The target is the archaeal DNA-directed RNA polymerase subunit Rpo11.

Target sequence: MQIKVIKEANEELEFELAGEDHTFCNILTDRLTVNKDVVFAYRIEHPLISSPVVYIKVKEGIEVPQQQEKIVELDDVLGIGAKRKEQLIASGIKYANDLLKADIEELSKSSGIPEKTLERMIKEAEKLDYGRLTAARYVLMESLKKINQDYIQLKEKFSSLN

Starting minibinder sequence: GFEEFKKKFEKAKKEDDKEKILSLFAELLELYEKSGGRDKEVIDEFSYMFQNLGNDPVSNFLKLQILEILLSNQ

In silico complex, binder last:
């Protein structure tokens, strides 16, 4: 089964659990409801034909710890072609990730790319997916980890039975 | 491969062998951890298990574990 994300914003997440019913969804939301900063709920609009949709809403201002970003290539940035890529690489910018952290004035001097052009490139790079978690997804994942921690002993027990 | 794993899993389901199902989950989890969570075929096999587990307490426990894995790989 693939989990299908229906809606994701920083404070809201909706995802579909294909093939599930009230039994698992009640277990999931009951286990998740201990967190006061979060609303966990689900709905099944047409129980005979529709999959459950799990809904998460978190309070504004939740800080997500810094996370390992996925590498995003310069080629994926709108407005960066072969020439501009070469200029950026020569200036020490290997990935879109590096471009986001660059000092525009210094990069403009070293690359020969005008500051206005670099600002546009950075805005386009900011639109790309770096694998950062939204606050809603982060809270969901942390809540699941807490629920699942009590079962670490089960893994060790059944590994030794092999 | 995973054809053999699916065969064992389906047999364990038919026999209602909860200890075997847990053992198969543990094998898959070990492979997942050894790959640093990067083996797509292992992740797909977790998805298969999720879809084919029942509604008994053991199955729902495993679904919670698998849900964490699947969401980590979205």
């Amino acid at each position: 089964m693939q989990i299908k994300v229906i809606k994701e914003a920083n404070e809201e997440l909706e995802f579909e659990l294909a093939g599930e019913d009230h039994t698992f969804c009640n277990i999931l939301t009951d286990r998740l409801t201990v967190n006061k900063d979060v609303v966990f709920a689900y709905r099944i609009e047409h129980p005979l034909i529709s999959s459950p949709v799990v809904y998460i809403k978190v309070k504004e201002g939740i800080e997500v710890p810094q996370q390992q970003e996925k590498i995003v290539e310069l080629d994926d940035v709108l407005g960066i072609g072969a020439k501009r890529k070469e200029q950026l690489i020569a200036s020490g910018i290997k990935y879109a990730n590096d471009l986001l952290k660059a000092d525009i004035e210094e990069l403009s001097k070293s690359s020969g790319i005008p500051e206005k052009t670099l600002e546009r490139m950075i805005k386009e790079a900011e639109k790309l997916d770096y694998g950062r978690l939204t606050a809603a997804r982060y809270v969901l994942m942390e809540s699941l980890k807490k629920i699942n921690q009590d079962y670490i002993q089960l893994k060790e027990k059944f590994s030794s039975l092999n | 491969g995973f054809e053999e794993f699916k065969k064992k899993f389906e047999k364990a389901k038919k026999e209602d062998d909860k200890e075997k199902i847990l053992s198969l989950f543990a094998e898959l989890l070990e492979l997942y951890e050894k790959s640093g969570g990067r083996d797509k075929e292992v992740i797909d096999e977790f998805s298969y298990m999720f879809q084919n587990l029942g509604n008994d307490p053991v199955s729902n426990f495993l679904k919670l574990q698998i849900l964490e894995i699947l969401l980590s790989n979205q």

Every structure and binding outcome described here comes from computational prediction, not measurement.

## Step 1: Position 64

Problem: The starting design is the first template, the design to beat. What happens on mutating leucine 64 to proline in its fourth helix?

Solution: The mutation is computed to be strongly unfavorable. Leu64 rests against the target's Phe24 and Leu28, and its backbone hydrogen-bonds to Asn148. The variant has no reliable binding position, probably because proline both distorts the helix and removes that packing.

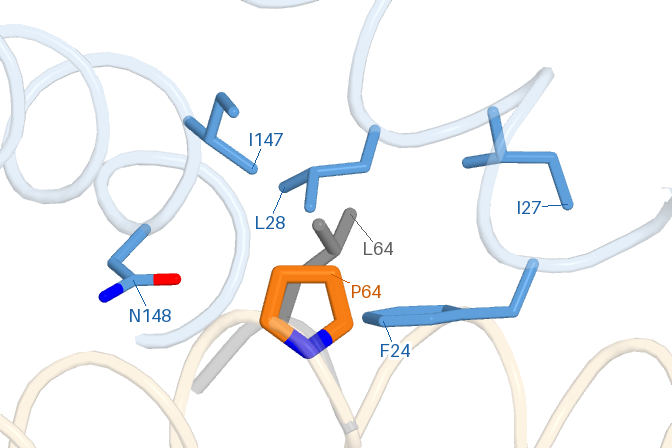
Leucine 64 to proline near Phe24, Leu28 and Asn148, with the old side chain gray, the new one orange and target residues blue. Only one of the repeated predictions is pictured each time, with dashes for its possible hydrogen bonds; the discussion ignores those that don't recur across predictions.

## Step 2: Position 63

Problem: What about lysine 63 to arginine, next door?

Solution: This is computed to be unfavorable. Arginine keeps the salt bridge to the target's Glu20 and the contact with Phe24, but packs less against Glu20, and binder Asn55 leaves target Thr23. Shape seems to matter alongside charge.

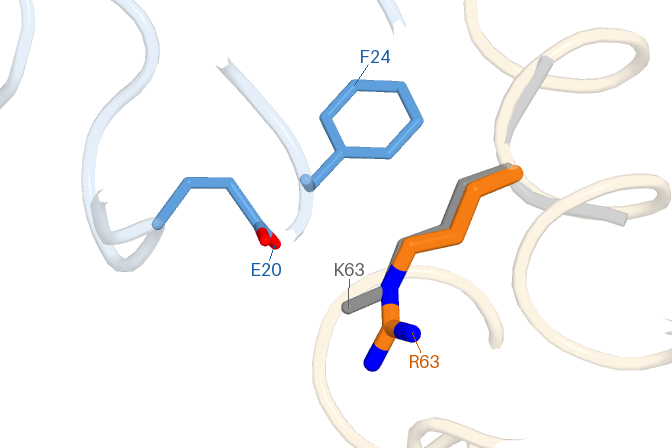
Lysine 63 to arginine beside target Glu20 and Phe24.

## Step 3: Position 71

Problem: How does leucine 71 to alanine, late in helix 4, fare?

Solution: It is computed to be highly unfavorable, with no dependable complex. Leu71 meets the target's Ile3, Leu140 and Met141, a hydrophobic cluster that a methyl group probably cannot fill.

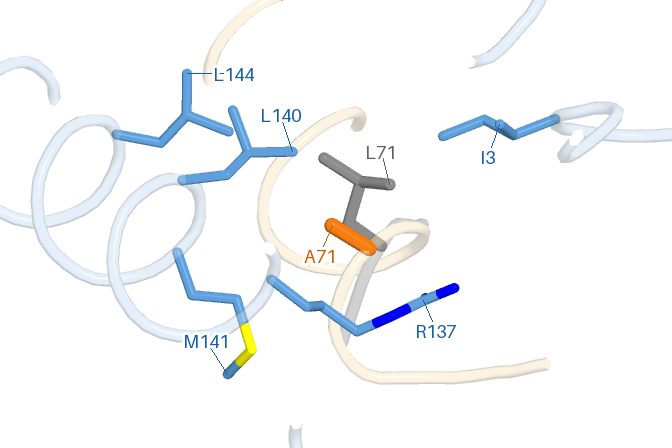
Leucine 71 to alanine among target Ile3, Leu140 and Met141.

## Step 4: Position 61

Problem: What follows from phenylalanine 61 to tryptophan, early in helix 4?

Solution: The change is computed to be neutral. Both rings lie against the target's Tyr151 and Leu154, so the larger one finds no new partner. The template stays.

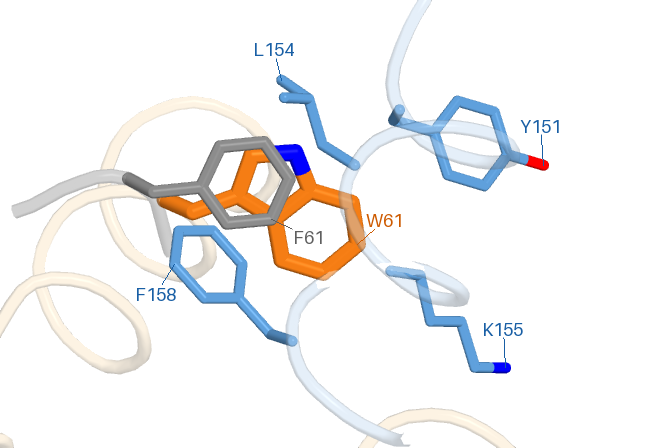
Phenylalanine 61 to tryptophan near target Tyr151 and Leu154.

## Step 5: Position 61 again

Problem: And phenylalanine 61 to serine?

Solution: Serine is computed to be favorable and enters the template. It still touches the target's Tyr151 but gives up Leu154, while binder Gln65 loses a hydrogen bond to target Asn148. These losses do not explain the gain, though a large ring is evidently unnecessary here.

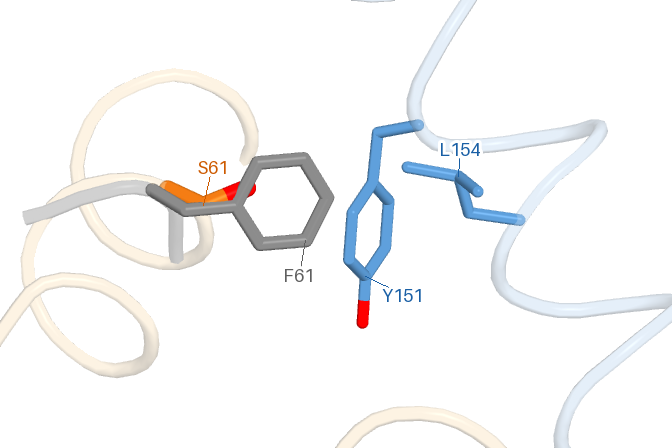
Phenylalanine 61 to serine near target Tyr151 and Leu154.

## Step 6: Position 62

Problem: Does leucine 62 to isoleucine, in helix 4, matter?

Solution: Its effect is computed to be negligible, and it is not kept. Leucine only grazes the target's Tyr151 and isoleucine makes no lasting contact, so little is at stake.

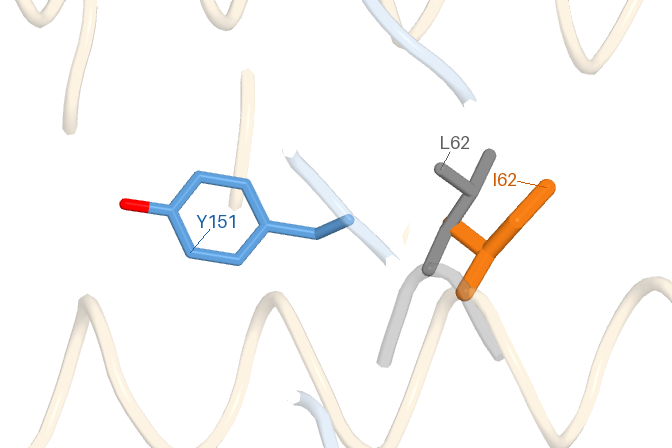
Leucine 62 to isoleucine near target Tyr151.

## Step 7: Positions 25 and 70

Problem: What comes of pairing phenylalanine 25 to methionine, in helix 2, with leucine 70 to phenylalanine, in helix 4?

Solution: The pair is computed to be strongly unfavorable, and the binder's placement becomes uncertain. Leu70 lies against the target's Ile3, whereas Phe25 has no regular target partner and may support the binder's fold. This step cannot separate their effects.

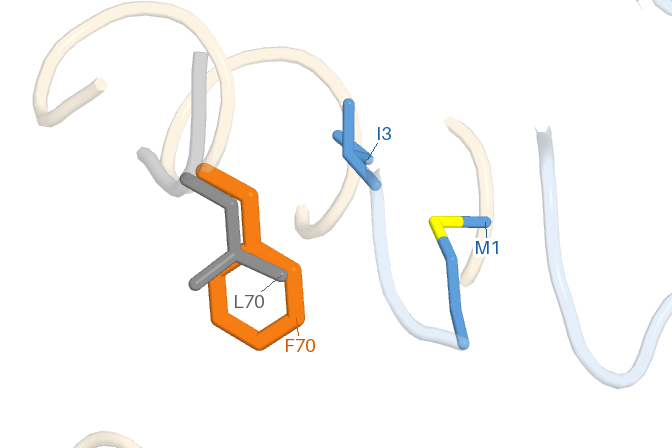
Leucine 70 to phenylalanine near target Met1 and Ile3.

## Step 8: Positions 62 and 67

Problem: How do leucine 62 to glutamine and leucine 67 to histidine do together in helix 4?

Solution: They are computed to be very unfavorable, yielding no trustworthy arrangement. Leu62 is peripheral, but Leu67 nestles among the target's Ile3, Leu28 and Leu144. Polar histidine in that greasy site is a plausible cause, though neither mutation is tested alone.

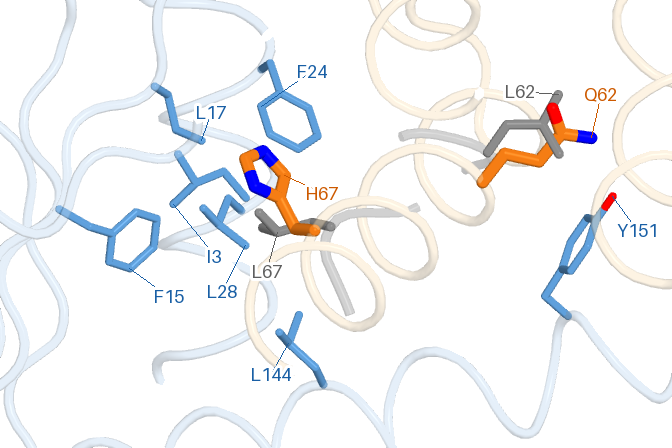
Leucine 62 to glutamine and leucine 67 to histidine, with the designs superimposed, near target Ile3, Leu28, Leu144 and Tyr151.

## Step 9: Position 70

Problem: What does leucine 70 to phenylalanine do alone?

Solution: It is computed to be unfavorable. The ring keeps the target's Ile3 and adds Met1, which binder Ser47 also contacts, but binder Leu71 loses target Met141. The extra bulk may nudge the helix out of place. The heavier loss in step 7 suggests that Met25 contributes there.

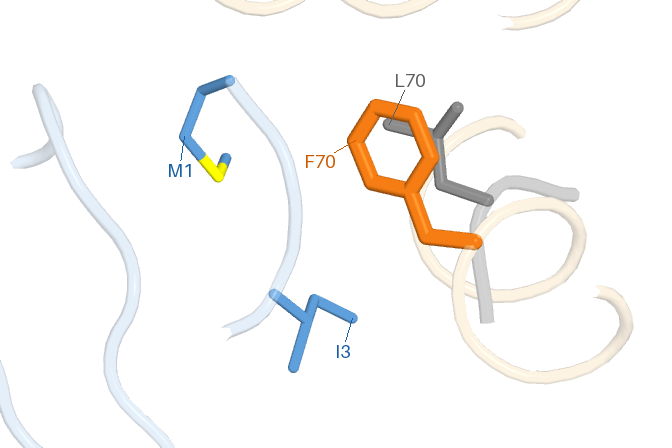
Leucine 70 to phenylalanine beside target Met1 and Ile3.

## Step 10: Position 64

Problem: How does leucine 64 to lysine compare with the template?

Solution: Lysine is computed to be severely unfavorable, leaving no credible complex. It suits a helix far better than proline, so the likely trouble is a charge where leucine covers the target's Phe24 and Leu28.

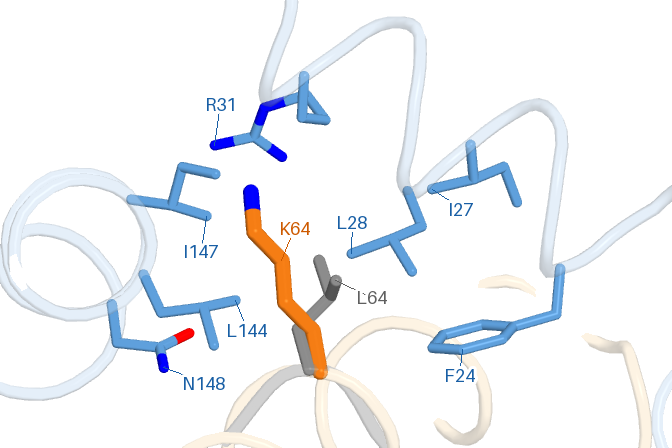
Leucine 64 to lysine, with the designs superimposed, near target Phe24, Leu28 and Asn148.

## Step 11: Positions 67 and 68

Problem: What results from leucine 67 to tryptophan plus glutamate 68 to tryptophan?

Solution: This combination is computed to be strongly unfavorable. The binder shifts: Trp67 keeps the target's Ile3 but trades Leu28 and Leu144 for Val5. Trp68 abandons Leu144, Lys145 and a hydrogen bond to Asn148 for a patch including Leu13, Phe15 and Met141. Binder Leu22, Asn55 and Lys63 also lose contacts. Together, the rings seem too bulky for the original fit.

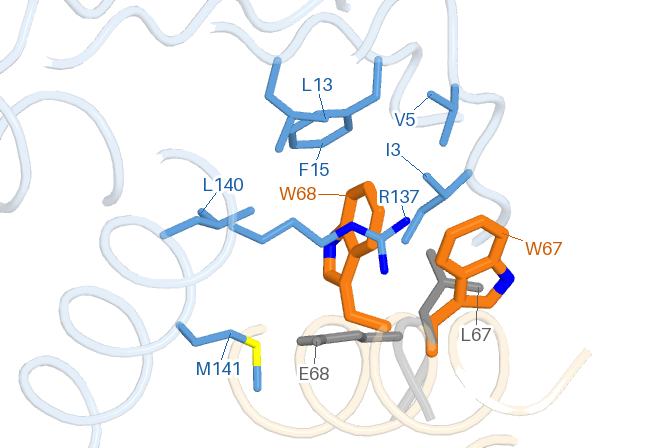
Leucine 67 to tryptophan and glutamate 68 to tryptophan, with the designs superimposed, near target Ile3, Val5, Phe15 and Met141.

## Step 12: Position 72

Problem: What is the effect of serine 72 to aspartate, at the end of helix 4?

Solution: The mutation is computed to be neutral and is not adopted. Aspartate settles against the target's Met141, which serine only brushes, and binder Ser47 contacts target Met1. This edge position apparently tolerates a charge without profiting from it.

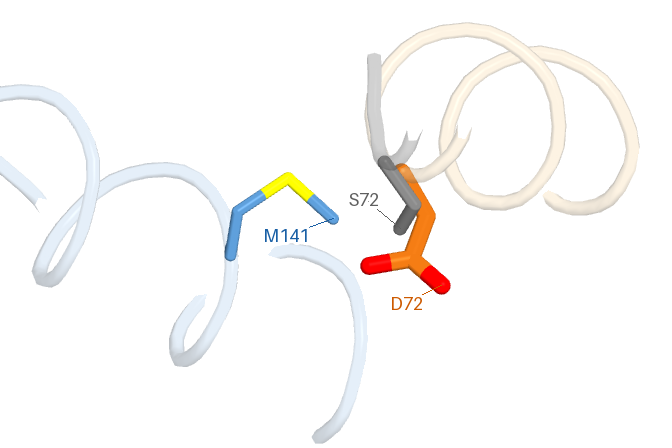
Serine 72 to aspartate beside target Met141.

## Step 13: Position 68

Problem: How does glutamate 68 to aspartate turn out?

Solution: It is computed to be highly unfavorable, with no reliable docking. Glu68 runs along the target's Leu144 and Lys145 and hydrogen-bonds to Asn148. Aspartate has the same charge, but its shorter reach and weaker helix preference probably undermine these contacts.

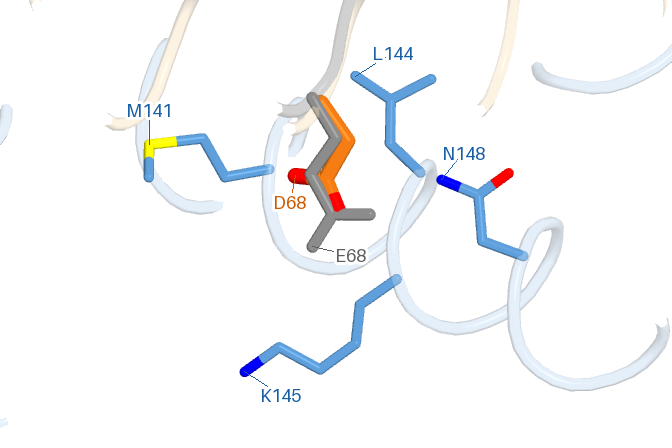
Glutamate 68 to aspartate near target Leu144, Lys145 and Asn148.

## Step 14: Position 71

Problem: What about leucine 71 to isoleucine?

Solution: The swap is computed to be unfavorable, though less so than alanine. Both isomers touch the target's Ile3, Leu140 and Met141, so the contacts offer no explanation. Branching close to the backbone may fit the helix or the site less well.

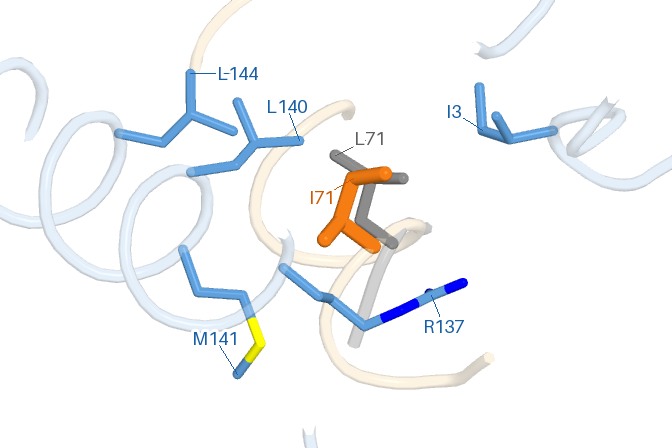
Leucine 71 to isoleucine among target Ile3, Leu140 and Met141.

## Step 15: Position 60

Problem: What does asparagine 60 to isoleucine do near the start of helix 4?

Solution: Isoleucine is computed to be favorable and joins Ser61 in the template. Both old and new residues lean on the target's Ile27, whose nonpolar side chain presumably pairs better with a hydrocarbon than with an amide.

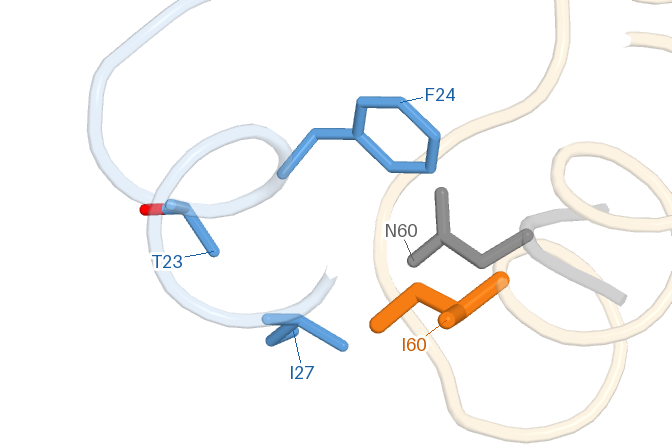
Asparagine 60 to isoleucine near target Thr23, Phe24 and Ile27.

## Step 16: Positions 47 and 64

Problem: How does serine 47 to alanine, in helix 3, fare with leucine 64 to alanine?

Solution: Together they are computed to be unfavorable. Either residue at 47 only skims the target's Met1. Position 64 exchanges the target's Phe24, Arg31 and a backbone hydrogen bond to Asn148 for Ile147. Elsewhere, binder Ile60 reaches target Phe24, among other gains, but binder Leu29 and Glu33 lose target Lys155. Shrinking Leu64 is the likelier cause, although it is not isolated.

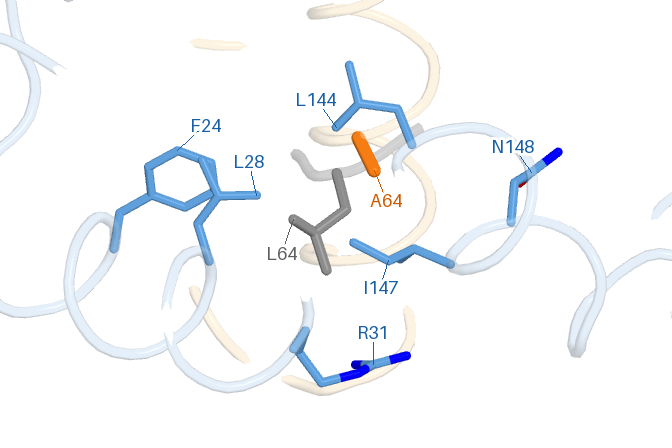
Leucine 64 to alanine near target Phe24, Arg31, Ile147 and Asn148.

## Step 17: Positions 13 and 22

Problem: What follows from lysine 13 to valine, in helix 1, with leucine 22 to glutamate, in helix 2?

Solution: The pair is computed to be favorable, and both mutations are kept. Position 13 makes no lasting target contact before or after. Position 22 leaves the target's Leu154 and Phe158 for a salt bridge with Lys155, which binder Leu29 and Glu33 release. Binder Pro57 and Ile60 gain target Tyr151, and Ser61 hydrogen-bonds to target Asn148, while binder Phe50 loses target Phe24. The new charge pairing may help, but neither mutation can be credited alone.

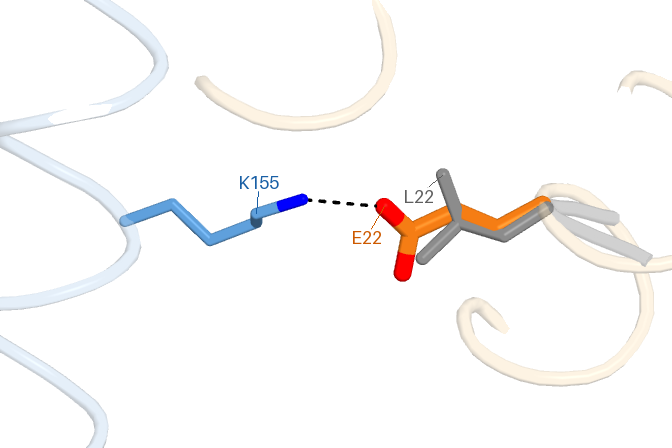
Leucine 22 to glutamate, with the designs superimposed, beside target Lys155.

## What the target wants

The best design carries Val13, Glu22, Ile60 and Ser61. It is predicted to bind far better than the start, through a confidently modelled interface.

Final sequence: GFEEFKKKFEKAVKEDDKEKIESLFAELLELYEKSGGRDKEVIDEFSYMFQNLGNDPVSISLKLQILEILLSNQ

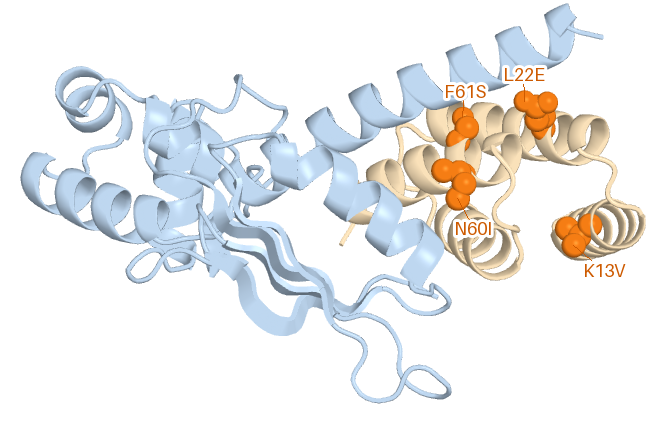
The final complex, with the target pale blue, the binder pale orange and side chains that differ from the start as orange spheres.

The predictions favor an interface carried by binder helix 4, with leucines at 64, 67, 70 and 71 covering the target's Ile3, Phe24, Leu140, Met141 and Leu144. Around them, they favor isoleucine at 60 against target Ile27, a small serine at 61 near Asn148, lysine at 63 for Glu20 and a full-length glutamate at 68 for Lys145. Glutamate at 22, facing target Lys155, is favored with valine at 13.

Binder positions 62 and 72 tolerate the single mutations tried. The predictions argue against proline, charged or polar groups, very small residues and bulky rings among the central leucines, and even conservative swaps at 63, 68 and 71 carry a computed cost.